The target was a MATH domain-containing protein from Pooideae.

Target sequence: MSNSRASSHGASGGVAVTPSMSASAIVAKGATGSHVLKIDGYSRMKGLYIGKFITSRSFQVGGHRWCLRYYPNSRDFVRYAGWISIVLCLDPSEVGEVTAEYKISLLDKKGRPVPRFVRESKTLTFSGKQEPHITDSYHLITKAELGSLPYLKDDAFSVRCDITVVMGIVTEDLVVPAVERGIKKKTF

Starting binder sequence: GPDLDPDNEELFKEVVDLFKNFLAHKGEVTPEDEEILRLSAKPGLTPEERLELPQKMQKSFEEWKRKQ

Predicted structure:
Amino acid sequence: MSNSRASSHGASGGVAVTPSMSASAIVAKGATGSHVLKIDGYSRMKGLYIGKFITSRSFQVGGHRWCLRYYPNSRDFVRYAGWISIVLCLDPSEVGEVTAEYKISLLDKKGRPVPRFVRESKTLTFSGKQEPHITDSYHLITKAELGSLPYLKDDAFSVRCDITVVMGIVTEDLVVPAVERGIKKKTF
Amino acid sequence: GPDLDPDNEELFKEVVDLFKNFLAHKGEVTPEDEEILRLSAKPGLTPEERLELPQKMQKSFEEWKRKQ
Repeated sequence: MSNSRASSHGASGGVAVTPSMSASAIVAKGATGSHVLKIDGYSRMKGLYIGKFITSRSFQVGGHRWCLRYYPNSRDFVRYAGWISIVLCLDPSEVGEVTAEYKISLLDKKGRPVPRFVRESKTLTFSGKQEPHITDSYHLITKAELGSLPYLKDDAFSVRCDITVVMGIVTEDLVVPAVERGIKKKTF
Repeated sequence: GPDLDPDNEELFKEVVDLFKNFLAHKGEVTPEDEEILRLSAKPGLTPEERLELPQKMQKSFEEWKRKQ
């Protein structure tokens, strides 16, 4: 039995119709911001006991208050002995949970990230009531390396924290790119 | 993360100093803490001892932290 139904229906206009193209996106919106923390007086802090931390002043990203903890000697006598650790915290005054990811970078004397000393988080959930998660990825640099490299000046070094706060999910129409509309130039 | 290299004597000396700073902070130095310090000060520590002593320091620290 042929499916001859297809042959009986197509003649209504007789005019070729150019196929249209459209695009859309489902977008996870984020708010971004950066904070620079200077550690001034490094040599006076490097002997602080293991697990001691000093908290930065609060700063705002994505409508939330954040701070950084500086651990001069990490938290462990065995693993990460001799390491400096930097951890992002939601300010204790914050209510509820915030989803974000962040990056900690050691800065050179010109304020630029040093590629070897950039630590990226996964997406994490923060609460002002929780102790921050300290994992292997938040250990920035050893004190030995910091002392042997040119990133201390006048007994100080700096780090930058870059934060992306997950704000929500939206849908958007996209403009169809010129390449898909038959314009001849192709680029990657 | 990186475990303490038992052949890194300079790092071991730093770890001992950090333990001393921890003991000064907590205030109460137990007989076990004093033994850790005594053993850590011995000349000619073996690589095995340089691994074992920081583990004892860590145990002391974790016990103190649990009480906080």

Nothing was measured in the laboratory, and every structure and outcome was a computed prediction.

The binder mutations G1S, D3E, F19V and K65P were together expected to weaken the complex. E3 lay against target R79, Y80 and W83 but lacked the salt bridge that D3 had made with R79, and binder P2 lost contact with Y80 and W83. V19 still reached target F77, while S1 and P65 made no lasting contact. Proline removed a like charge near target R75, but may have disrupted helix 3.

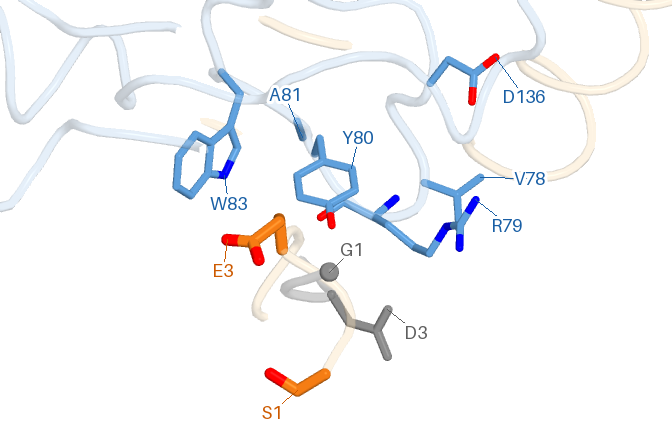
D3E and G1S near target R79, Y80 and W83, with old side chains gray, new ones orange and target residues blue. These views use one predicted model apiece and draw its polar contacts as dashes; the description keeps to bonds found in a majority of the models.

L4A and M57R, when placed in the parent sequence, left predicted binding about where it was. The backbone hydrogen bond from binder loop residue 4 to target V78 disappeared, while R57 in helix 3 rested against target F77 as methionine had. New contacts from binder V15, F22 and P54 may have offset the losses. The parent was retained.

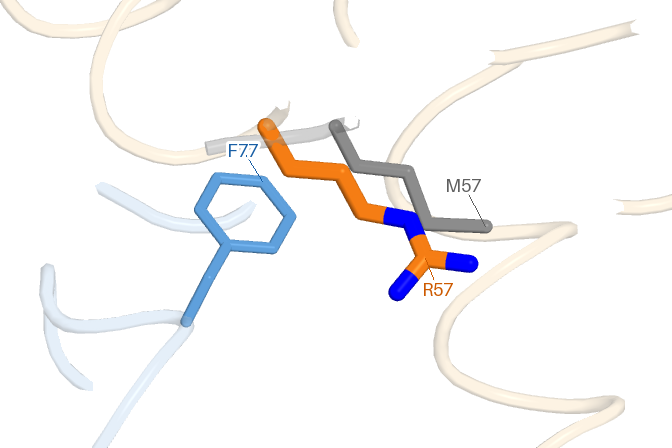
M57R beside target F77.

The variant carrying F19N, F22H, Q58W and K65R showed a large loss of predicted affinity. It could not be placed reliably on the target, so any explanation rested on the parent's contacts. Binder F19 and F22 had both packed against target F77, which polar replacements would probably cover less well. Tryptophan could not be assumed to reproduce the hydrogen bond from Q58 to the F77 backbone, and R65 kept a positive charge near target R75.

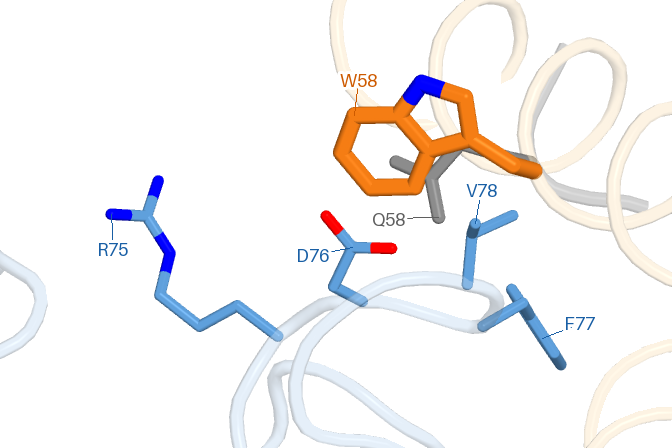
Q58W laid onto the earlier design's pose, with target R75, D76, F77 and V78.

Predicted affinity following H25L and M57I fell sharply relative to the parent. L25 in helix 1 still touched target Y49 but could not hydrogen-bond to it as histidine had. I57 kept contact with target F77, whereas binder F19 and F61 lost theirs. The missing hydrogen bond was a plausible cause, as was the poor suitability of β-branched isoleucine for a helix.

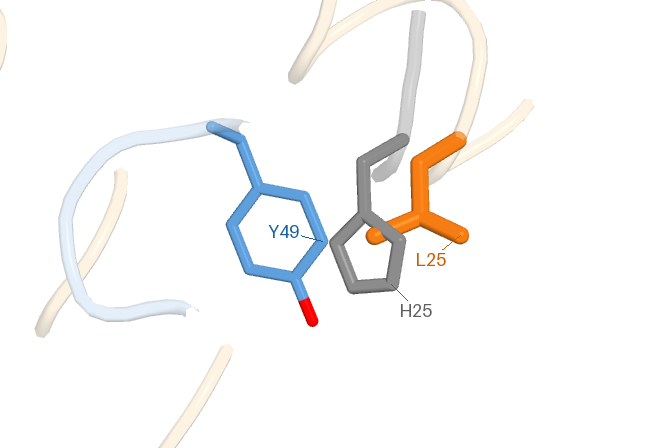
H25L beside target Y49.

G1M, P2R, L18I and H25I were expected to weaken the complex. M1 reached target R79, but R2 kept only the W83 contact, losing proline's packing and backbone hydrogen bond with target Y80. I18 exchanged target G47 for Y49 and F77 while retaining I50 and N73. The hydrogen bond from binder position 25 to Y49 was again absent, and the added nonpolar contacts apparently did not compensate.

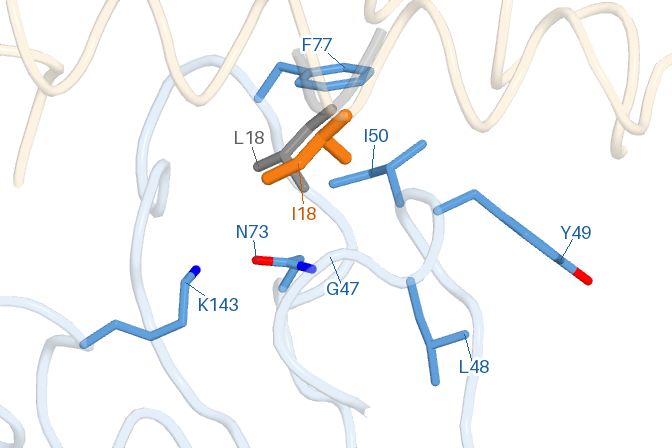
L18I among target G47, Y49, I50, N73 and F77.

Introducing P2T, D3V, L11Y and F19L shifted predicted binding unfavorably. Y11 kept its contact with target A81 and added hydrogen bonds to the backbone of F77 and V78. However, the binder's N-terminal loop gave up its links to target V78, R79 and Y80, and L19 only grazed F77. These losses may have outweighed anything the tyrosine offered.

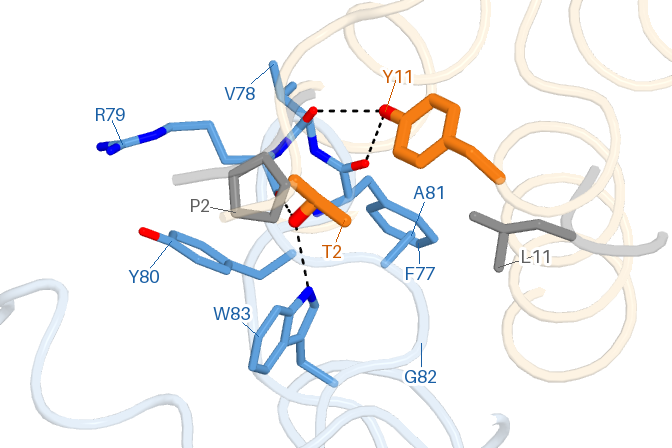
P2T and L11Y near target F77, V78, Y80, A81 and W83.

Combining L4V, L18I, F22K and Q58R gave a large predicted loss in affinity, with no dependable bound arrangement. Lysine replaced an aromatic ring that had lain against target F77, and arginine replaced the glutamine bonded to its backbone. Both added positive charge toward a loop already bearing target R75 and R79, which may have mattered more than the conservative changes at binder positions 4 and 18.

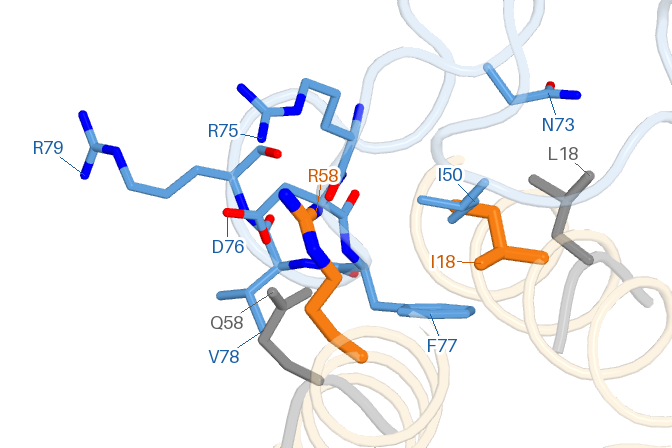
L18I and Q58R laid onto the earlier design's pose, with target I50, N73, R75, F77 and R79.

With D3S, Q55W, M57L and K65D, predicted affinity increased over that of the parent. S3 traded the salt bridge with target R79 for hydrogen bonds to the backbone of V78 and R79, fitting closely along that loop. W55 packed against V78, which glutamine had hardly reached, while L57 left target F77 and only brushed I50. D65 turned a like-charge pairing with target R75 into a salt bridge. No single mutation could be credited, and this variant became the parent sequence.

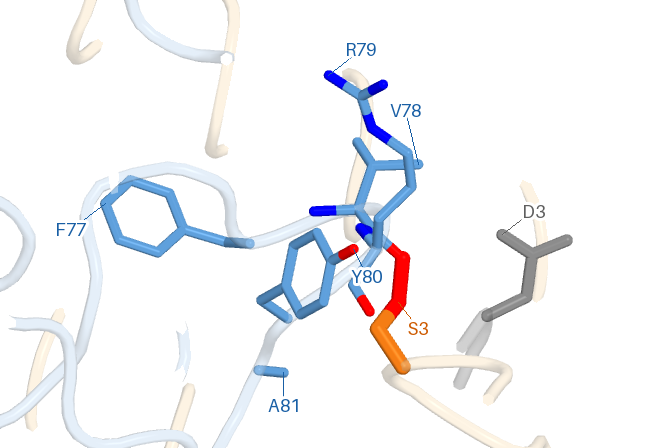
D3S along target F77 to A81.

L57V and Q58L were expected to weaken the new parent's complex greatly. V57 gained contact with target I50 and F77, and L58 remained against F77 and V78. Leucine, however, could not make glutamine's hydrogen bonds to the backbone of target R75 and F77, and the D76 contact vanished too. This suggested that binder position 58 needed a polar side chain, although position 57 had again received a β-branched residue.

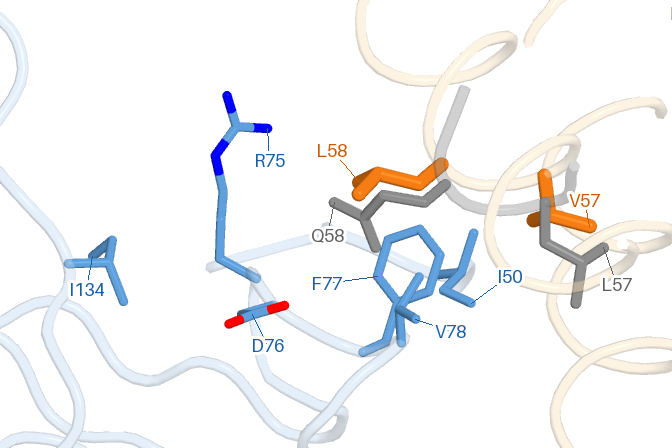
Q58L and L57V near target I50, R75, D76, F77 and V78.

Placed in the parent, L4V, V15F, L18T and F19V shifted predicted binding far in the unfavorable direction and left the binder's position uncertain. Of the original residues, only L18 had been well engaged, against target G47, I50 and N73. Threonine would offer less nonpolar surface there, and the other mutations might have disturbed the binder's own packing.

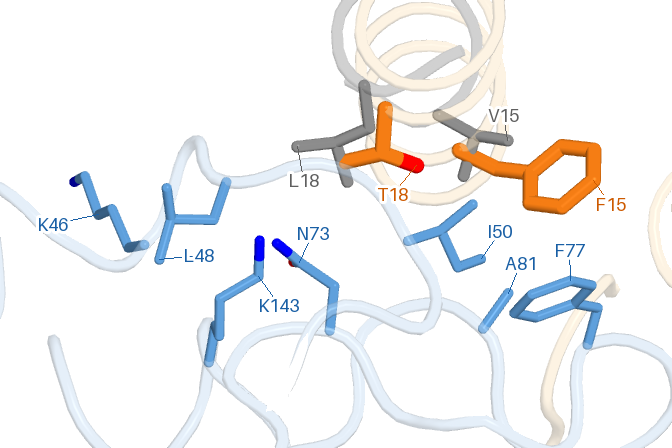
L18T and V15F near target I50, N73, F77 and A81.

The H25M and F61I variant lost predicted affinity. M25 touched target Y49 without hydrogen-bonding to it. The F61 ring in helix 3 had spanned target I50, G51 and F77, whereas isoleucine scarcely reached I50. The salt bridge from binder D65 to target R75 also disappeared, consistent with a loosening of this end of the helix.

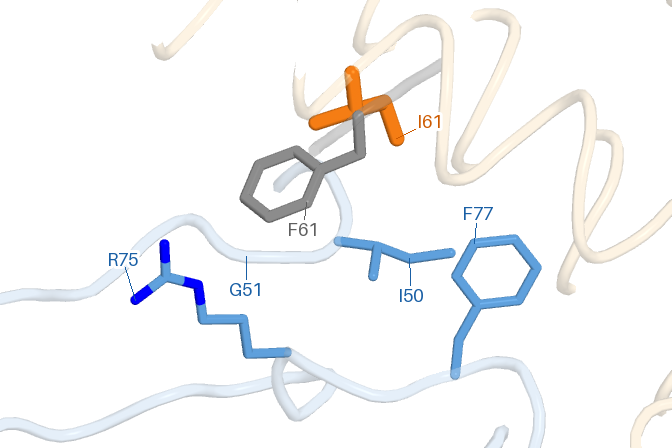
F61I near target I50, G51, R75 and F77.

Predicted affinity after V15P and F61M dropped steeply, and no reliable complex emerged. Binder V15 had made little contact with the target, but proline within helix 1 would probably distort that helix. Methionine also lacked the flat ring with which F61 had covered target I50, G51 and F77.

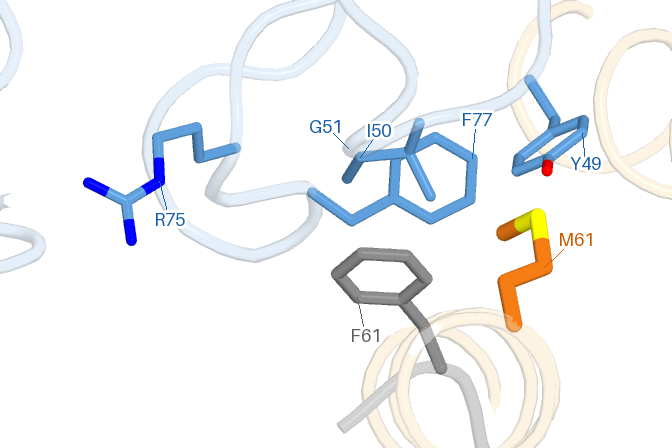
F61M near target I50, G51 and F77.

L11R, L18W, H25Y and F61W were expected to weaken the complex severely. The variant's placement was too uncertain to interpret. Every mutation enlarged an interface side chain, so crowding was plausible, particularly where binder L18 and F61 had met target I50. R11 also put a charge where leucine had touched target A81.

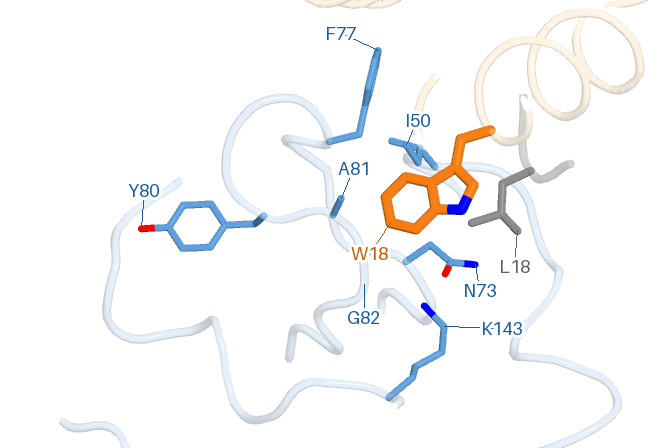
L18W near target I50, N73, F77 and A81.

S3Y, V15Y, L18K and Q58E, introduced together, greatly reduced predicted binding and yielded no trustworthy arrangement. Tyrosine was probably too large to follow the target backbone as S3 had, and K18 brought charge toward nonpolar target I50. Glutamate lacked the amide hydrogens with which Q58 could donate hydrogen bonds to the target loop.

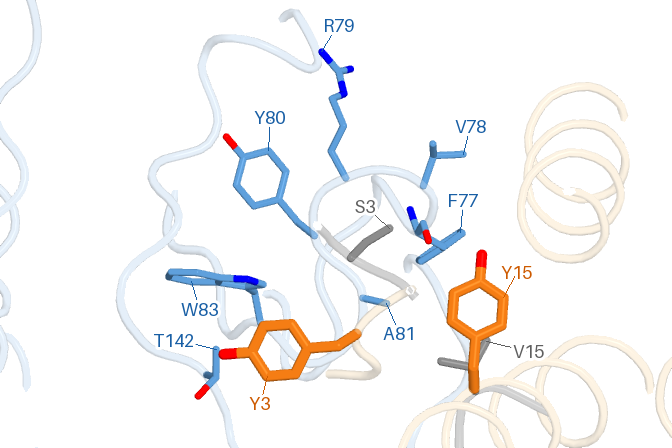
S3Y and V15Y laid onto the earlier design's pose, with target F77 to A81 and W83.

The variant with V15Y, L18M, F22E and E62H likewise suffered a large predicted loss and could not be positioned with confidence. Glutamate replaced the ring that had lain against target Y49 and I50, a poor chemical match, and tyrosine added bulk near target A81. M18 remained nonpolar, and binder E62 had made no persistent target contact, so these mutations were less obvious causes.

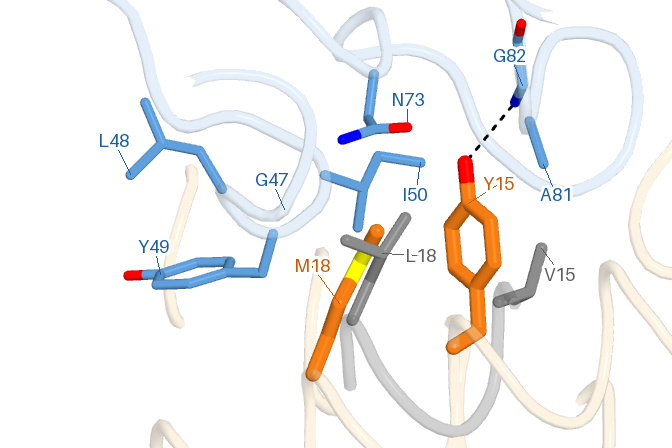
L18M and V15Y near target G47, Y49, I50, N73 and A81.

Predicted affinity following L11F and F22M decreased. F11 touched target A81 just as leucine had, while M22 kept target I50 but lost Y49. Binder P2 regained contacts, but S3 no longer packed against target R79, nor L18 against G47. Losing the aromatic ring at position 22 may have contributed, although the pair was not separated.

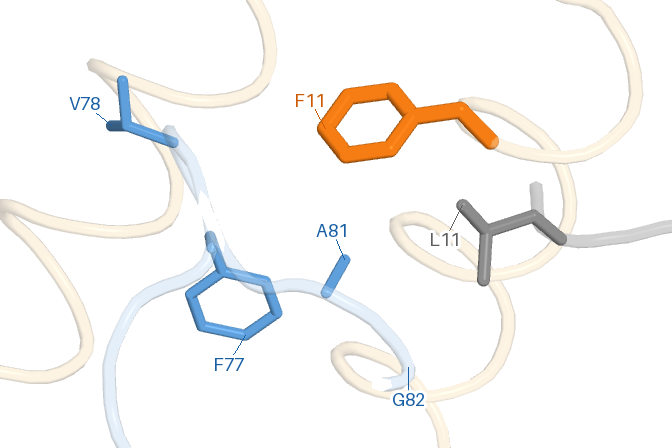
L11F near target F77, V78, A81 and G82.

L18V and W55F were expected to strengthen the complex. Although smaller than leucine, V18 retained target G47, I50 and N73 and added Y49 and F77, perhaps by letting helix 1 settle closer. F55 met target V78 as tryptophan had. I18 had earlier reached Y49 and F77 in a less favorable variant, so those contacts alone did not settle the cause. Both mutations were carried forward.

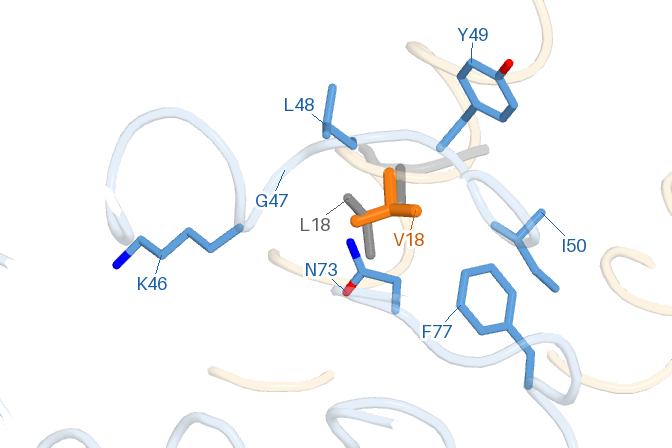
L18V among target G47, Y49, I50, N73 and F77.

This variant was the best overall, with a confidently predicted interface, and differed from the start by D3S, L18V, Q55F, M57L and K65D.

Final binder sequence: GPSLDPDNEELFKEVVDVFKNFLAHKGEVTPEDEEILRLSAKPGLTPEERLELPFKLQKSFEEWDRKQ

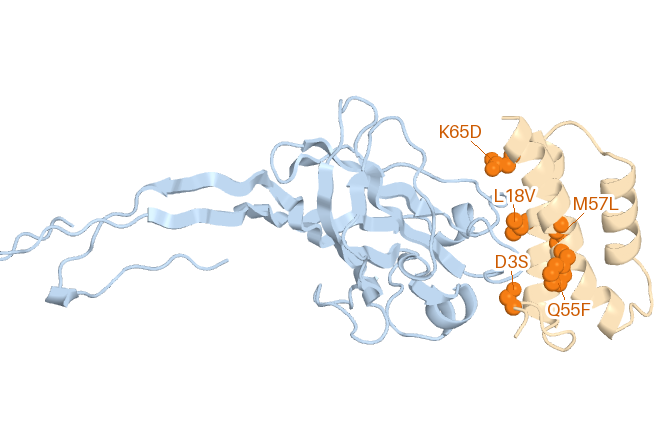
The final complex, with the target pale blue, the binder pale orange and side chains differing from the start as orange spheres.

The predictions favored a binder that covered target Y49, I50, F77 and V78 with nonpolar side chains: compact residues at 15 and 18, leucine at 57, and aromatic rings at 22, 55 and 61, with L11 against target A81. Around these, they favored S3 and Q58 bonding to the backbone of the target's R75 to R79 loop, N21 to the backbone of target G47, and H25 to target Y49. Acidic residues at binder positions 14 and 65 complemented target K143 and R75. Because mutations always came in groups, these preferences remained inferences. The predictions disfavored variants that replaced H25, Q58 or F61, put charge at 18 or 22, added bulk at 11, 15 or 18, or introduced proline into a helix.